# Side-chain replacements in a minibinder against an RNA methylase domain protein

The target was the ribosomal RNA adenine methylase transferase N-terminal domain-containing protein from Pseudomonadota.

Target sequence: MNWDLLVFLKAWARSPRKVGAVIPSSPILAKAMAEQVELIPGQLVVELGAGTGAVTRALVERGIRPQDLIVIEMDPVFCSRLRQRFPQLQILNIDATRLEPVLRRHHIDSVDTIVSSLPLLSLDRKSQNAILRQSFRLLGGHGAFIQYTYGVGSPIHNRFYKGLGLSGQRISQIWRNMPPATIWRYRHK

Starting binder sequence: MNPAFQAFLAEQLALFRRDIERAVERYGPPGTEEDRERIRRFIKKMRSNFMSRVSIWLELNIDDGEEIEAFAREAEAAFDAMVEEVLRAF

In silico complex, binder last:
């Protein structure tokens, strides 16, 4: 059993509502997610919902440079553990619905890739709208949003496709993940 | 003097110095005007990224607004000096 899963279950037992009852990414899924990220010096990558850091670790193992990655996690316990594991990474303990104003306060007006482990379909509509609108404003016409979901359908609700003018592509199916997962990339049309 | 800030600053300067050095090695002299413009754009991007990282660190670690402003100015000057040093070496 993965000790990251044990940490997640322990946090879940303490605050089920805050953690959202979502199983952390497996190492296979995390590696597949990291493979979708283009690692170009100076191009900023933002990770949403890092949790126990499975995708974070996969990005680091692929060679992402600390100065190119900003990690977003709402749970302070996960943030503390992420900081211990990745002392060179900047880890922000914030709600992803506050992404854009926080980044702008620090003079970050655009990012090149967003990698999300958030359970978008499980979030309320106001939170989904806030996260997606802010994300695609930051990404602009050139950036990409990478998201996994368990199952075969798009993790982004159809109303947001049309309202935001998004083009979505299913990139990978991870059959050996339990449950099976798919990875999606979204861009502005 | 803030030893934690000085350690953070030294670490960040080292990371970004390597970025600048690699770009100059790849596109620097003798180079075309297009290569020089590519280097200028990259340095501008790195400067922005560097200052953003400093801004985040200061918000998380320093309470006093006047100290934050002073440390940010120090970091900006140190970055510019590092870039000048790298460009002069090539």
């Amino acid at each position: 059993m993965n000790w990251d899963l044990l940490v997640f279950l322990k946090a879940w037992a303490r605050s089920p509502r805050k953690v959202g009852a979502v199983i952390p990414s497996s190492p296979i899924l995390a590696k597949a997610m990291a493979e979708q990220v283009e690692l170009i010096p100076g191009q900023l990558v933002v990770e949403l919902g890092a949790g126990t850091g499975a995708v974070t670790r996969a990005l680091v193992e692929r060679g992402i440079r600390p100065q190119d990655l900003i990690v977003i996690e709402m749970d302070p316990v996960f943030c503390s553990r992420l900081r211990q594991r990745f002392p060179q990474l900047q880890i922000l303990n914030i709600d992803a619905t506050r992404l854009e104003p926080v980044l702008r306060r620090h003079h970050i007006d655009s990012v090149d890739t967003i990698v999300s482990s958030l359970p978008l379909l499980s979030l309320d509509r106001k939170s989904q709208n806030a996260i997606l609108r802010q994300s695609f404003r930051l990404l602009g016409g050139h950036g990409a949003f990478i998201q996994y979901t368990y199952g075969v359908g798009s993790p982004i609700h159809n109303r947001f496709y049309k309202g935001l003018g998004l083009s979505g592509q299913r990139i990978s199916q991870i059959w050996r993940n339990m449950p099976p997962a798919t990875i999606w990339r979204y861009r502005h049309k | 003097m803030n030893p934690a800030f000085q350690a953070f600053l030294a670490e960040q300067l080292a990371l970004f110095r390597r970025d600048i050095e690699r770009a100059v090695e790849r596109y620097g002299p003798p180079g075309t005007e297009e290569d020089r413009e590519r280097i200028r754009r990259f340095i501008k991007k790195m400067r922005s990224n560097f200052m953003s990282r400093v801004s985040i660190w200061l918000e998380l670690n320093i309470d006093d607004g006047e100290e934050i402003e002073a440390f940010a100015r120090e970091a900006e000057a140190a970055f510019d000096a590092m870039v000048e040093e790298v460009l002069r070496a090539f």

All structures and binding effects described here were computed, and none was measured in an experiment.

## E to Q at position 59

Replacing E with Q at binder position 59 made predicted affinity fall sharply. In helix 2, E59 had formed a salt bridge with target R105 and a hydrogen bond with target H106. The neutral amide kept the hydrogen bond but lost the salt bridge, and binder S52 lost its bond to the H106 backbone. Negative charge near R105 probably mattered. The starting sequence remained the working design.

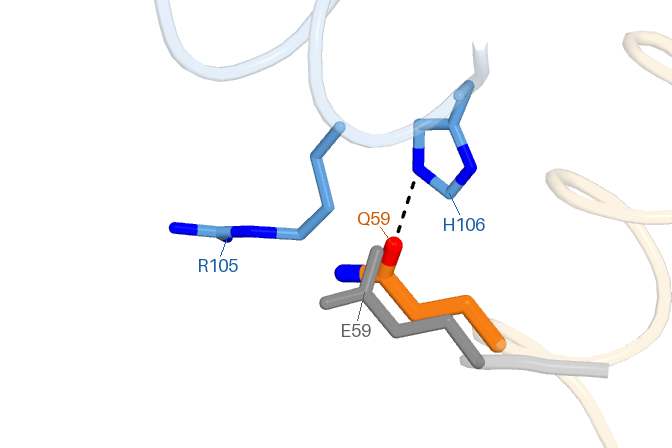
E to Q at position 59 beside target R105 and H106, with the old side chain gray, the new one orange and target residues blue. Each close-up shows one of several predicted models, with close polar atoms joined by dashes; the text follows the consensus of the predictions, so the two can differ.

## N to Q at position 49

The replacement of N with Q at position 49, in helix 2, was computed to be strongly unfavorable. N49 had hydrogen-bonded to the backbone of target G42 and rested against target L44, whereas Q49 only leaned on G42. The extra methylene may have carried the amide past its partner without finding another. The mutant was discarded.

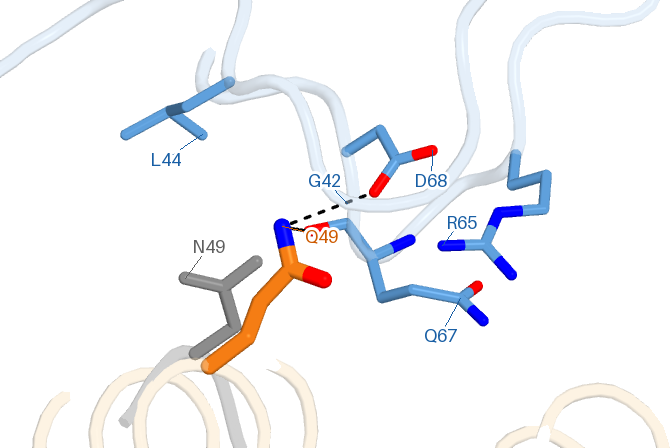
N to Q at position 49, with target G42, L44, R65, Q67 and D68.

## L to I at position 15

Predicted binding was essentially unchanged by L to I at position 15, in helix 1. Both isomers lay against target Q67, suggesting that this contact tolerated different branching. Elsewhere, binder I56 gained a contact with target I70, while binder N49 lost one with target L44. The working design retained L15.

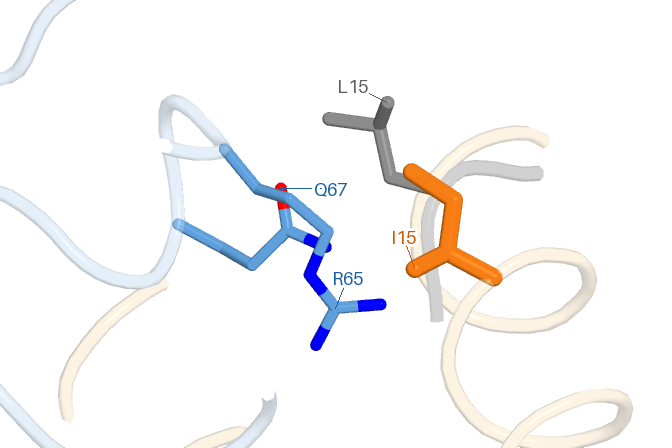
L to I at position 15, near target R65 and Q67.

## M to H at position 46

With M to H at position 46, predicted binding was weaker. Both side chains reached from helix 2 to target G42, but in the mutant binder N49 no longer touched target L44. A rigid, polar ring may have suited this loop less well than flexible methionine, which stayed.

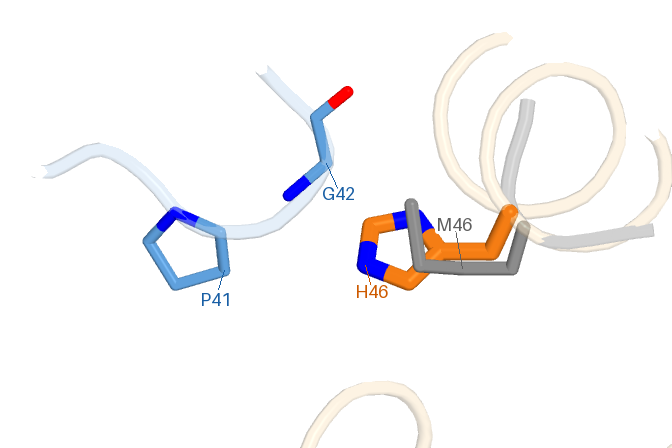
M to H at position 46, beside target P41 and G42.

## S to T at position 52

Changing S to T at position 52, in helix 2, was predicted to be harmful. Either residue hydrogen-bonded to the backbone of target H106 and contacted target I108, so the contacts did not explain the loss. Possibly there was little room for the added methyl group. The replacement was dropped.

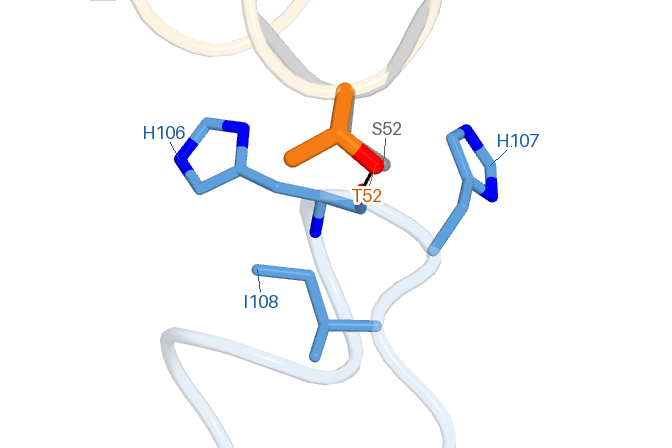
S to T at position 52, with target H106, H107 and I108.

## D to N at position 19

Predicted affinity fell with D to N at position 19, in helix 1. The salt bridge to target R65 became a hydrogen bond, while the bond to target Q67 persisted. Binder K45 and R53 gained bonds to the target backbone, and binder N49 lost touch with target L44. The charge pair was apparently worth more than the added hydrogen bonds, and D19 was kept.

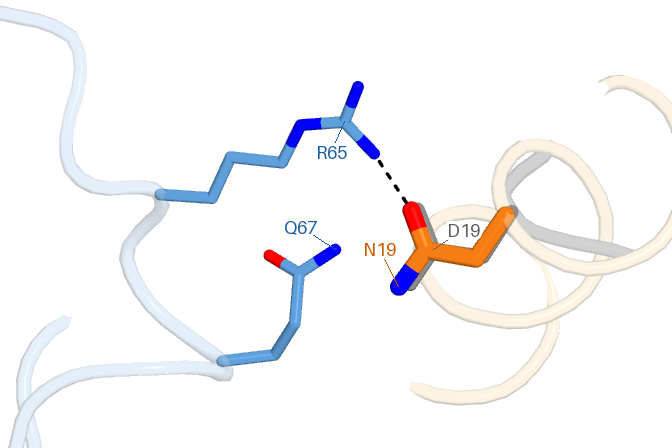
D to N at position 19, facing target R65 and Q67.

## F to V at positions 16 and 42

A double mutant, F to V at position 16 in helix 1 and F to V at position 42 in helix 2, was computed to be unfavorable. F16 had rested on target Q67 and F42 had grazed target P41, but neither valine held a lasting contact. Binder M46, N49 and R53 also lost interactions. The large rings may have supported the surrounding interface, although their separate roles were unresolved. Both were retained.

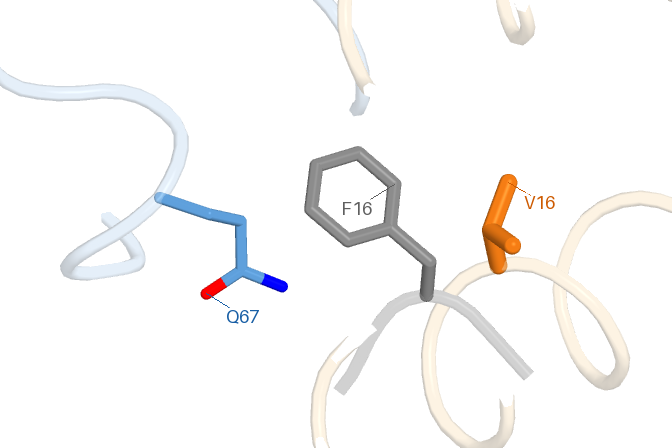
F to V at position 16, beside target Q67.

## S to Y at position 55

Predicted binding became much weaker after S to Y at position 55, in helix 2. Serine had sat against target H106 and hydrogen-bonded to it, whereas tyrosine lay on target H107 instead. Its ring probably placed the hydroxyl too far out to make the original bond. The working design kept S55.

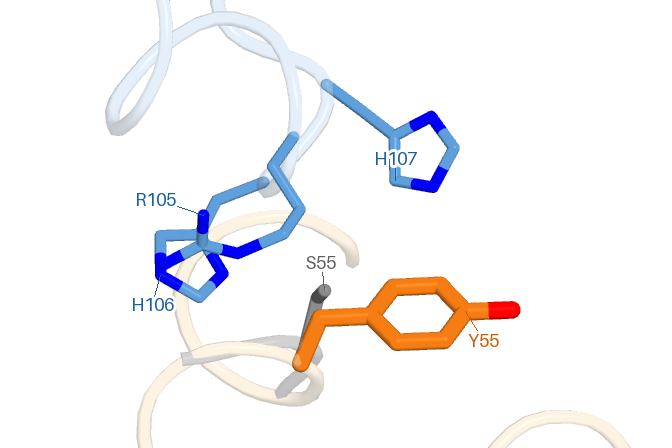
S to Y at position 55, with target R105, H106 and H107.

## N to K at position 49 and L to Q at position 60

Two helix 2 replacements, N to K at position 49 and L to Q at position 60, together raised predicted affinity. K49 exchanged asparagine's contacts with target G42 and L44 for a hydrogen bond to the target Q43 backbone and a salt bridge with target D68. Q60 bonded to the backbone of target I91, where leucine had made no stable contact, and binder K45 gained a bond to the G42 backbone. Both new side chains offered polar groups with a long reach, so either could have driven the gain. This mutant became the working design.

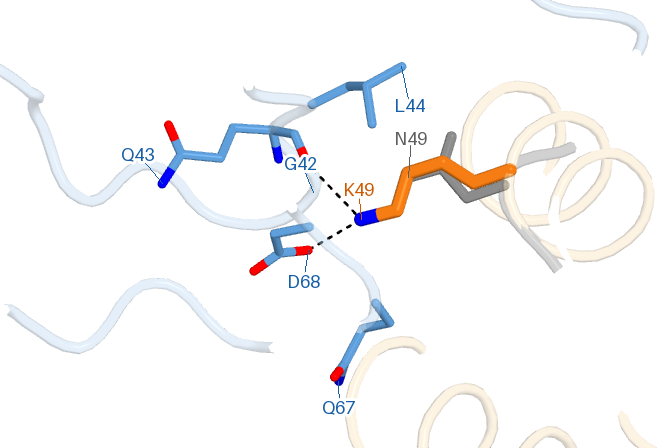
N to K at position 49, among target G42, Q43, L44, Q67 and D68.

## L to V at position 15

Shortening L to V at position 15 was predicted to be helpful. Valine met target Q67 just as leucine had, leaving no clear explanation in the contacts. Since isoleucine had made no difference in the earlier background, smaller size was a likelier cause than branching. V15 was carried forward.

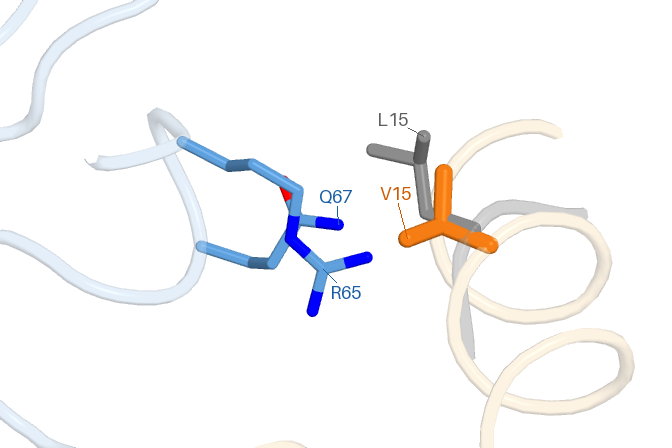
L to V at position 15, near target R65 and Q67.

## S to G at position 52

Predicted binding grew stronger with S to G at position 52. In the working design, serine had rested on target I108 but no longer bonded to target H106. Glycine only brushed those residues, and binder K45 lost its bond to the target G42 backbone, so no added contact accounted for the gain. Together with the threonine result, this suggested a tight spot where less bulk outweighed glycine's usual cost to a helix. G52 joined the working design.

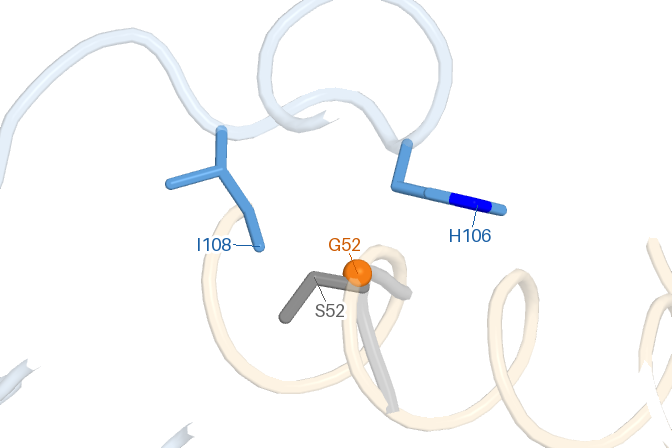
S to G at position 52, beside target H106 and I108.

## I to N at position 56

A large fall in predicted affinity followed I to N at position 56, in helix 2. Isoleucine had nestled among target Q90, L92 and H106, while asparagine touched only Q90. Among other shifts, binder R53 lost its backbone hydrogen bond to Q90, and binder D19 came near the like-charged target D68. A polar amide was probably a poor cover for this partly nonpolar patch. I56 stayed.

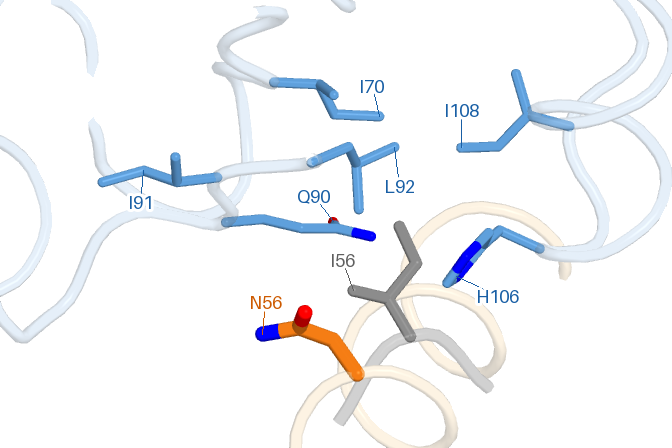
I to N at position 56, with target I70, Q90, I91, L92, H106 and I108.

## E to Q at position 11 and K to V at position 49

Combining E to Q at position 11 with K to V at position 49 was predicted to be harmful. In helix 1, E11 had only skimmed target Q88, and Q11 made no persistent contact. V49 lay against target G42 but could not reproduce lysine's bonds to target Q43 and D68. Binder V15 and F42 also lost their packing. The missing lysine seemed the likelier cause, although this mutant did not isolate it. Neither replacement was adopted.

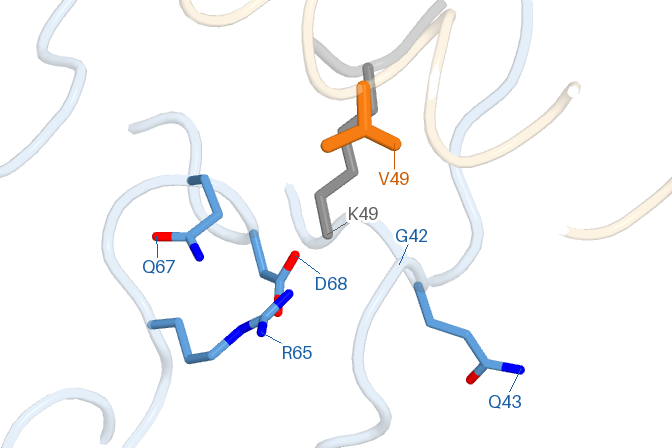
K to V at position 49, among target G42, Q43, R65, Q67 and D68.

## E to D at position 59

The replacement of E with D at position 59 was predicted to be harmless. The shorter acid still touched target H106 but lost both the hydrogen bond to it and the salt bridge with target R105. Set against the glutamine mutant, made in an earlier background, this suggested that negative charge in the area mattered more than a direct bridge. With nothing gained, E59 remained.

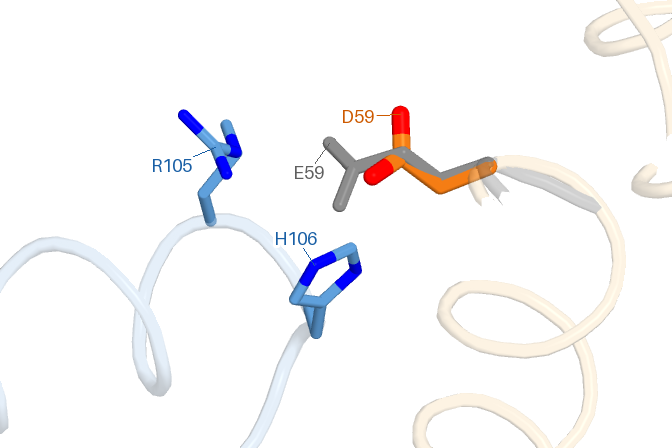
E to D at position 59, beside target R105 and H106.

## S to V at position 48

Predicted affinity held about level with S to V at position 48, in helix 2. Serine's hydrogen bond to the backbone of target H107 gave way to a glancing contact. That bond may have added little, as is common when water can take its place. The working design kept S48.

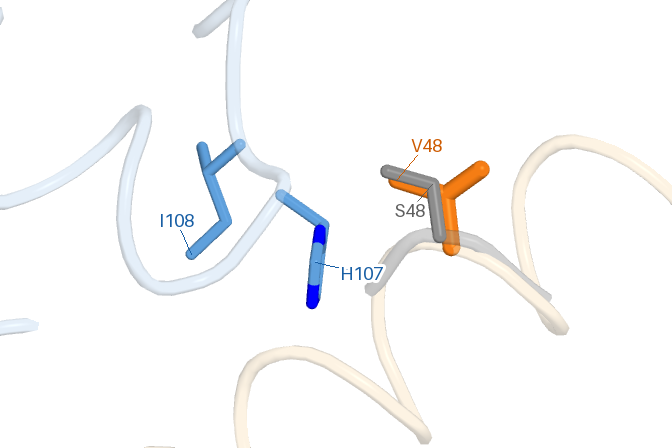
S to V at position 48, near target H107 and I108.

## The final design

The best design carried L to V at position 15, N to K at position 49, S to G at position 52 and L to Q at position 60. Its predicted binding was far stronger than that of the starting sequence, and its interface was modelled with confidence.

Final binder sequence: MNPAFQAFLAEQLAVFRRDIERAVERYGPPGTEEDRERIRRFIKKMRSKFMGRVSIWLEQNIDDGEEIEAFAREAEAAFDAMVEEVLRAF

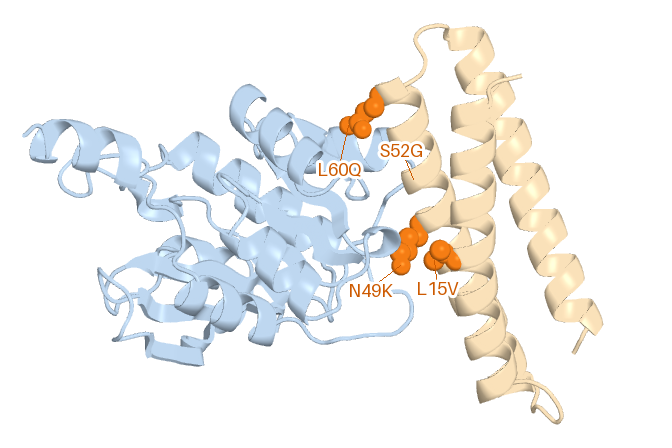
The whole final complex, with the target pale blue, the binder pale orange and side chains that differ from the start as orange spheres.

## What this target wanted from a binder

The predictions favored an interface carried mainly by binder helix 2. It had a hydrophobic side chain at 56 against target Q90, L92 and H106, a small hydrogen-bonding residue at 55, and minimal bulk at 52. Binder R53 gripped the target around P66, Q88 and Q90, although it was never replaced.

Around that center, the predictions favored complementary charges, with acids at binder positions 19 and 59 near target R65 and R105. Binder K49, reaching target D68, and Q60, reaching the target I91 backbone, were favored as a pair. For packing, the preferred binder had valine at 15, methionine at 46 and the phenylalanines at 16 and 42.

The changes to avoid, by these predictions, were neutralizing either acid, enlarging 52, putting a bulky ring at 55 or an amide at 56, placing glutamine at 49 or histidine at 46, and shrinking both phenylalanines together.